# A nanobody against a predicted Streptomyces transport protein

An arginine stands out at this site, flanked by a histidine and an aspartate in a short loop that follows an acidic helix. It belongs to our target, a predicted transport protein from Streptomyces, or possibly one domain of it. The binder is a 122-residue nanobody. All structures and outcomes here are model predictions, so experiments could tell a different story.

The target sequence: MRLRHRSRSSESAEHLKELYADLDELLLSHRDVLKEPQLHYVAYRRIMNVATVRVQPRNRLLVVNLRLDPETVELREGFSRDMRGLGALGIRHGVEVRIGSREDLEQAADLIQRSVEAA

The starting nanobody: QVQLAESGGGLVQAGGSLRLSCAASGRTEGFSINGWFRQAPGKERDFVAGILRRSGLTYYADSVKGRFTITRDNYKNTLYLQMDSLKPEDTAVYYCKGLLYHPDTDEYSEVWGQGTLVTVSS

In silico complex, binder last:
Amino acid sequence: MRLRHRSRSSESAEHLKELYADLDELLLSHRDVLKEPQLHYVAYRRIMNVATVRVQPRNRLLVVNLRLDPETVELREGFSRDMRGLGALGIRHGVEVRIGSREDLEQAADLIQRSVEAA
Amino acid sequence: QVQLAESGGGLVQAGGSLRLSCAASGRTEGFSINGWFRQAPGKERDFVAGILRRSGLTYYADSVKGRFTITRDNYKNTLYLQMDSLKPEDTAVYYCKGLLYHPDTDEYSEVWGQGTLVTVSS
């Protein structure tokens, strides 16, 4: 059996870039969504911010804040959390989702769509 | 330049199945069909299912997960929506959407079909 050794940071960087590309395509696949890169995050906006994306390479995560009422979401520990009152990045009532895998992105996709379509 | 045509809608009893098709014609270079939406009477158009162009990752509205399946045939320029375990609340006009990517501006142009009616009776 042949073992393949790759740097953990190199594999993680490629994985995270692929996740980001998929998330970016998902967000930009809607009419009138504008991508606005900021110093430490990327904003996606229609009339107002519908999503902000922070890349956390050390944690191997995309951290996404969505414009959603947390009371309408089944929050799941380790994946999504209530961000009301935290005022994150121009989103007053929001849900934070953490995306570290394709499965996470698939689970987040309905929430992302709801946020974009509500704006 | 690009036209989308949905087909496969109709009347079906609750618990039944339908398969929708969406065919693209015309100039399809740089164009992909990538999503289904629906609009019930008196409501706004809602997302149903999508498929990413590059990765082929599929994603669904929570209300249809486990019941609906989106697939794409790139050789036929056709998008499908298999709808199983249909409920009366699935009654709507179903639309497919395609996107033309513009690399110069990093923006998409949307193209919509005219819709196909799905009626689910109880």

Numbering runs sequentially along each chain, with no antibody numbering scheme. At the start, the binder's CDR2 loop lies against two helical stretches of the target, one carrying D22, E25 and L26, the other running from R102 to A109. Its CDR3 reaches the target's S29 and that loop arginine, R31. Every mutation is made in the binder and compared with the running best, initially the starting design.

## CDR2 and the target's helices

Is the L52R mutant an improvement over the running best? No, it is predicted to be a big step backward. The binder's L52 rests against the target's D22, E25 and L26, and with arginine there the model finds no convincing way to dock the nanobody. The two acids may look inviting for a positive charge, but leucine probably does a space-filling job that arginine cannot.

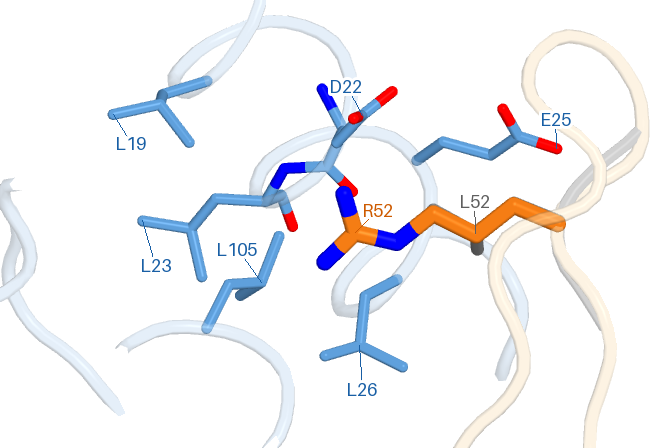
L52R, laid onto the earlier design's pose, among target residues including D22, E25 and L26, with the old side chain gray, the new one orange and the target blue. Each close-up shows one of several predicted models, with close polar atoms joined by dashes; a bond that most other predictions lack is treated as absent in the text.

Does the pair L57F and E107R compromise recognition of the target? No, predicted recognition improves, and both mutations join the running best. In CDR2, leucine 57 touches the target's R102, L105 and E106, whereas phenylalanine lies against E106 and A109. In CDR3, glutamate 107 has no steady partner, whereas arginine hydrogen bonds to the backbone of the target's K35. The binder's F37 and K97 also gain contacts around target residues L28 to R31. Since the mutations arrive together, neither can claim the credit.

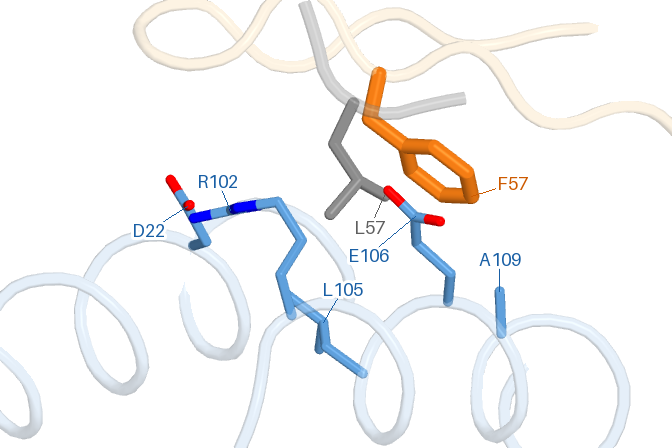
L57F beside the target's R102, L105, E106 and A109.

On this new running best, does L52R bind more tightly or more loosely? Far more loosely, the model says. Leucine's contacts with the target's D22, E25 and L26 again give way to an uncertain complex, so the gains elsewhere do not rescue arginine.

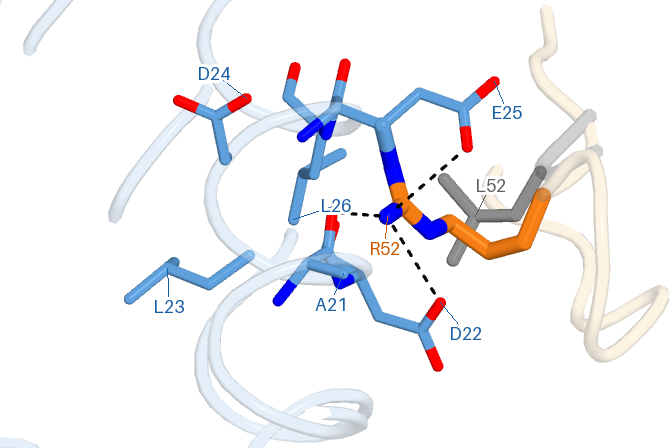
L52R beside the target stretch from A21 to L26.

Is binding lost with R53P? Yes, predicted binding declines sharply. The binder's R53, in CDR2, makes a backbone hydrogen bond to the target's E25, while proline merely leans on that residue. The binder's K97 also loses its bond to the target's H30 backbone. Proline has no amide hydrogen to donate and restricts the loop's shape, either of which could account for the damage.

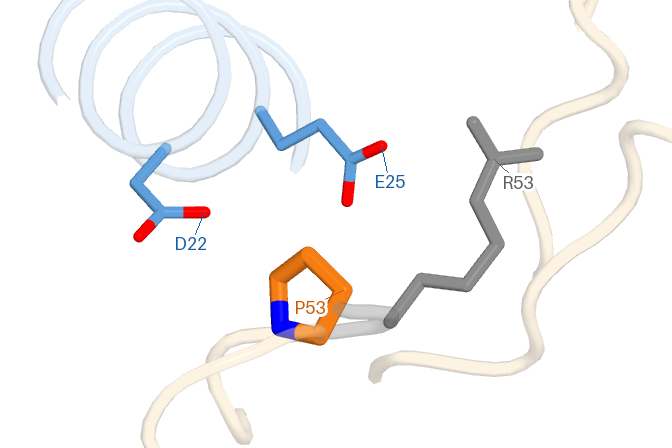
R53P next to the target's D22 and E25.

Is the L52A mutant a stronger binder? No, it is predicted to be much weaker, with no reliable binding mode. A lone methyl group probably cannot span the target's D22, E25 and L26 as leucine does.

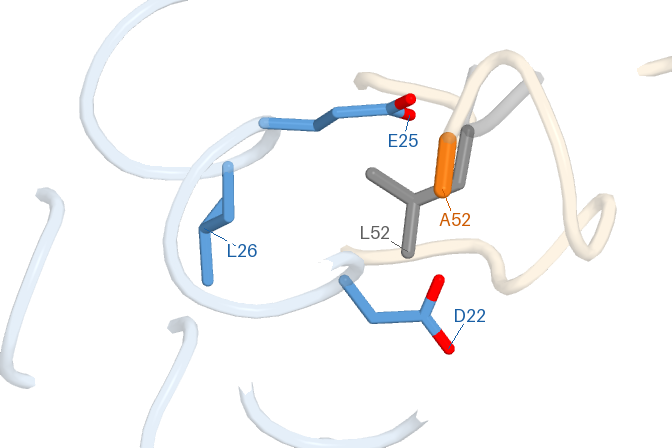
L52A facing the target's D22, E25 and L26.

Which better describes F57G, stronger than the running best or weaker? Weaker, by prediction. The ring's contacts with the target's E106 and A109 vanish, and glycine only grazes R102. The binder's Y59 picks up A109 but gives up a hydrogen bond to the target's S29. This helix face seems to favor a side chain large enough to cover it.

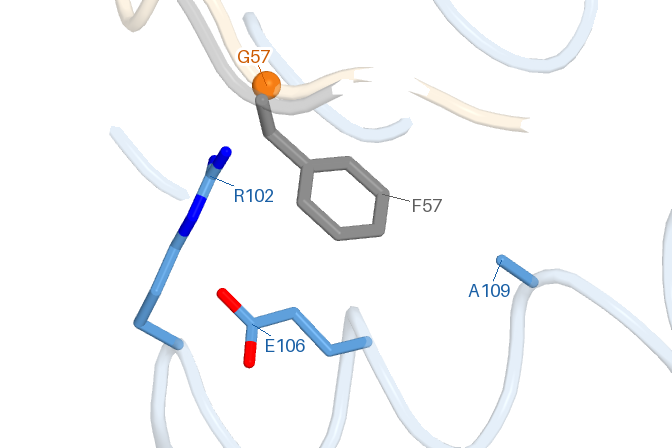
F57G near the target's R102, E106 and A109.

Does L52M improve on the running best? No, the model marks it as a major setback. Leucine's seat on the target's D22, E25 and L26 is replaced by no dependable pose at all. Methionine is hydrophobic and similar in size, so shape probably matters too: its chain is unbranched and more flexible.

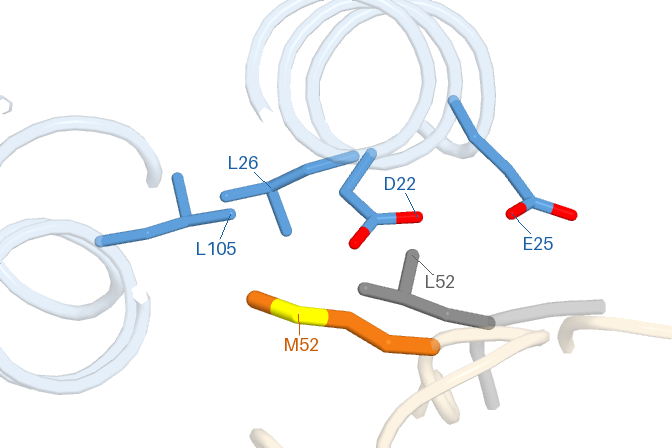
L52M among the target's D22, E25, L26 and L105.

## The K35 edge and the CDR2 contacts

Does R107L compromise recognition? Yes, predicted recognition suffers. Leucine cannot make arginine's hydrogen bond to the target's K35 backbone and finds no lasting contact of its own. The binder's K97 also lets go of the target's H30, and a new backbone bond from the binder's Y60 to the target's Q113 does not make up the difference.

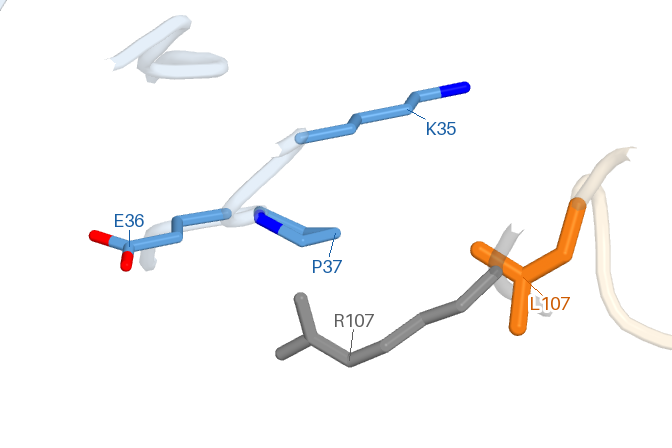
R107L near the target's K35, E36 and P37.

Does L52S bind more tightly or more loosely than the running best? It is expected to bind much more loosely, and the model cannot settle on a placement. Serine is small and polar, and presumably leaves bare the target surface that leucine covers at D22, E25 and L26.

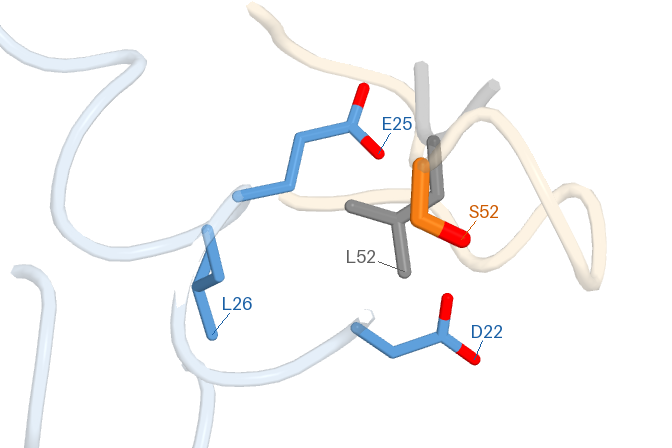
L52S facing the target's D22, E25 and L26.

Is binding lost with R107K? No, predicted binding is preserved, though the running best keeps arginine. Like leucine, lysine loses the bond to the target's K35 and has no steady contact, so that bond cannot explain the difference between them. The positive charge shared by lysine and arginine may be what counts.

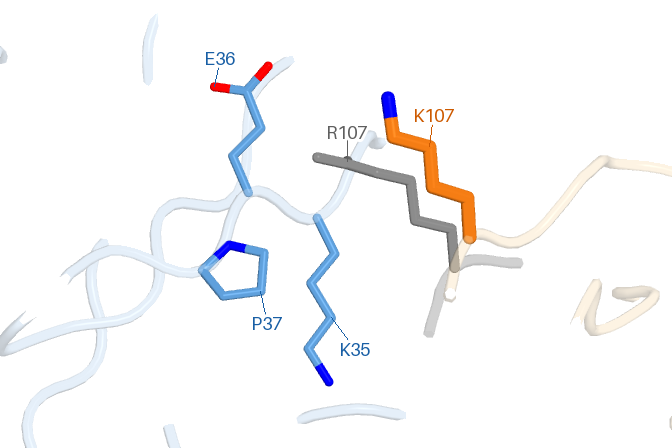
R107K near the target's K35, E36 and P37.

Is the double mutant S55D and F57H a stronger binder? No, it comes out far weaker in the prediction, with no trustworthy pose. The binder's S55 only brushes the target's D22 and R102, while F57 covers E106 and A109. Aspartate could be repelled by D22, and histidine is more polar than phenylalanine, but their effects cannot be separated.

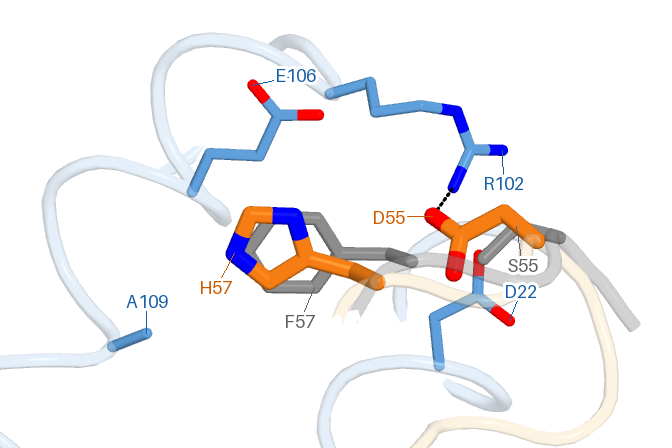
S55D and F57H with the target's D22, R102, E106 and A109.

Is L52Y better described as stronger or weaker? Neither: it is predicted to bind about equally, and leucine stays. Tyrosine keeps the target's D22 but trades E25 and L26 for L105, and the nanobody shifts. The binder's S55, F57 and Y59 gain contacts on the helices, while its framework residues F37, E44 and R45 lose their hold on the target's R31. A large ring apparently fits here by exchanging one set of contacts for another.

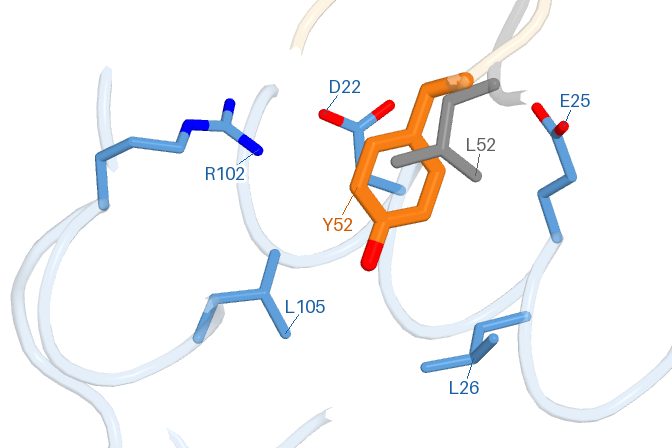
L52Y among the target's D22, E25, L26, R102 and L105.

## Around the target's E25, S29 and R102

Is R53Y with K97V an improvement? No, the pair is predicted to be far worse, and the docking becomes uncertain. In the running best, the binder's R53 bonds through its backbone to the target's E25, and K97, at the base of CDR3, hydrogen bonds to the backbone of the target's L28, S29 and H30. Valine's side chain cannot make such bonds, which makes it a suspect, though the tyrosine may contribute.

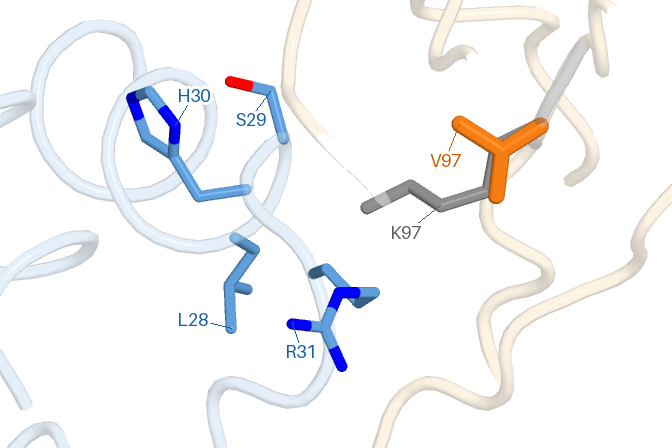
K97V, laid onto the earlier design's pose, beside the target's L28, S29, H30 and R31.

Does S55N compromise recognition? No, modelled recognition is essentially unaffected, and the mutation is not carried forward. Serine skims the target's D22 and R102, while asparagine settles against R102. That closer contact brings no clear benefit.

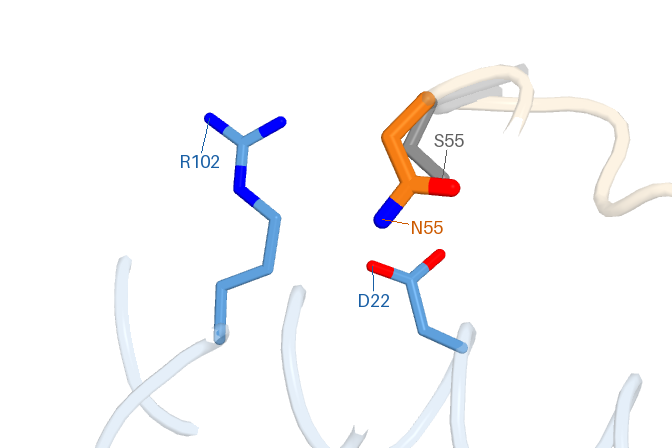
S55N near the target's D22 and R102.

Does S32L bind more tightly or more loosely? More tightly, according to the model, and it becomes the running best. The binder's S32, in CDR1, has no consistent contact, whereas leucine reaches the target's E25. Glutamate has a nonpolar stem beneath its charged tip, and covering it plausibly extends the interface.

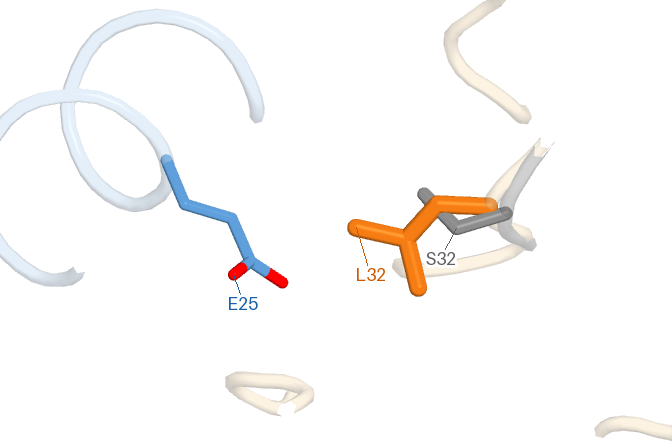
S32L next to the target's E25.

Is binding lost with K97Q? Yes, predicted binding falls steeply. Lysine's hydrogen bonds to the target's L28, S29 and H30 dwindle to a faint touch on S29. The binder's F37 also loses the target's H30 and R31, and its E44 loses a salt bridge to R31, despite new contacts from its S55, F57 and L99. Backbone carbonyls are often exposed where a helix ends, and lysine's positive tip probably caps them in a way that shorter, neutral glutamine cannot.

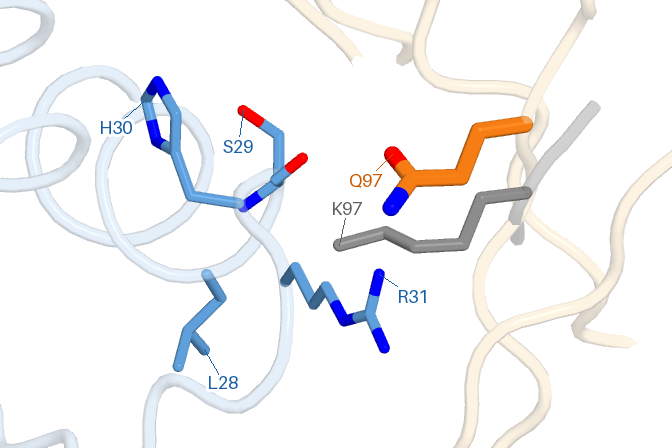
K97Q beside the target's L28, S29, H30 and R31.

Is S55T a stronger binder? Yes, it is predicted to be stronger, and it joins the running best. In this background serine already lies against the target's R102, as does threonine, while the binder's L52 loses touch with the target's D22. The contacts do not explain the gain, though threonine's branched side chain might steady the loop.

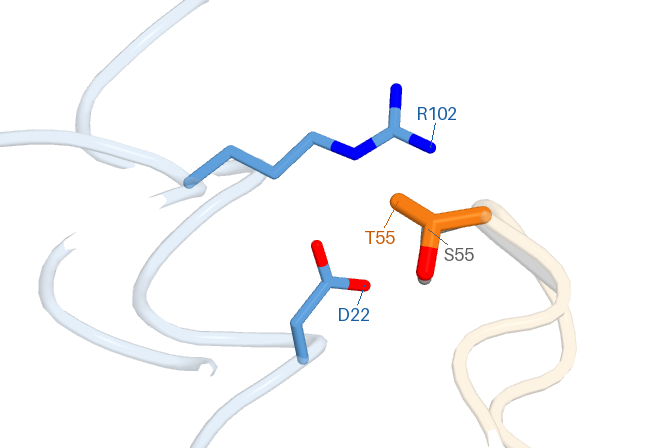
S55T near the target's D22 and R102.

Which describes N34R with K97L, stronger or weaker? Much weaker, in the prediction. In CDR1, asparagine 34 touches the target's S29, whereas arginine forms a salt bridge with E25. Leucine 97 keeps none of lysine's contacts, and the binder's E110 loses its bond to the target's D32 backbone. Given the K97Q result, losing lysine is the likely cause, and the value of N34R alone remains unknown.

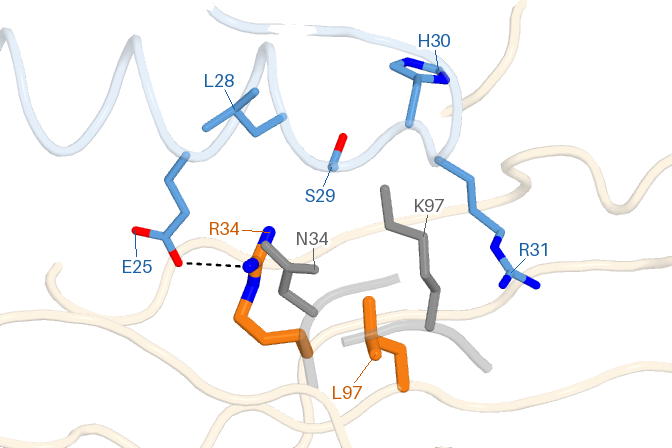
N34R and K97L with the target's E25, L28, S29, H30 and R31.

## The whole interface

The best design overall carries S32L, S55T, L57F and E107R. It is predicted to bind far better than the starting nanobody, with a confidently modelled interface.

Its sequence: QVQLAESGGGLVQAGGSLRLSCAASGRTEGFLINGWFRQAPGKERDFVAGILRRTGFTYYADSVKGRFTITRDNYKNTLYLQMDSLKPEDTAVYYCKGLLYHPDTDRYSEVWGQGTLVTVSS

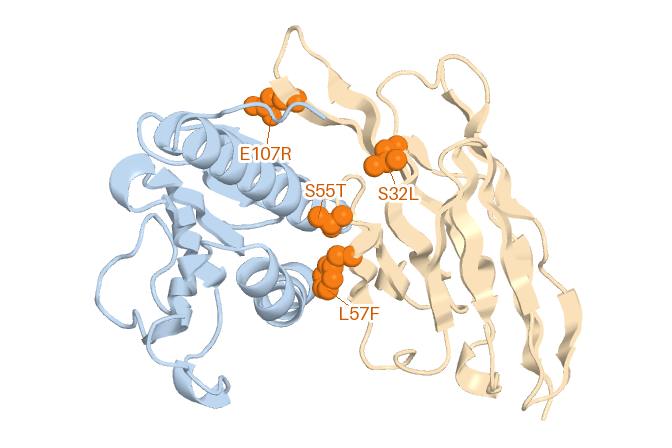
The final complex, with the target pale blue, the binder pale orange and the side chains that differ from the start as orange spheres.

So what does this target want? The predictions favor lysine at binder position 97, bonding to the target backbone from L28 to H30, and leucine at 52, against the target's E25 and L26. Tyrosine is tolerated at 52, but with a shifted pose. The binder's framework also takes part, with F37, E44, R45 and W112 gathered around the target's R31.

Around that core, the predictions favor leucine at 32 over the target's E25, threonine at 55 beside its R102, and a large hydrophobic side chain such as phenylalanine at 57 over its E106 and A109. Position 53 does well with its backbone bond to E25 intact. Position 107 seems to prefer a positive charge, even though it shows no steady contact in the final model.

The changes they disfavor are arginine, methionine or a small residue at 52, proline at 53, glycine at 57, leucine at 107, the pairing of aspartate 55 with histidine 57, and trading lysine 97 for a neutral side chain.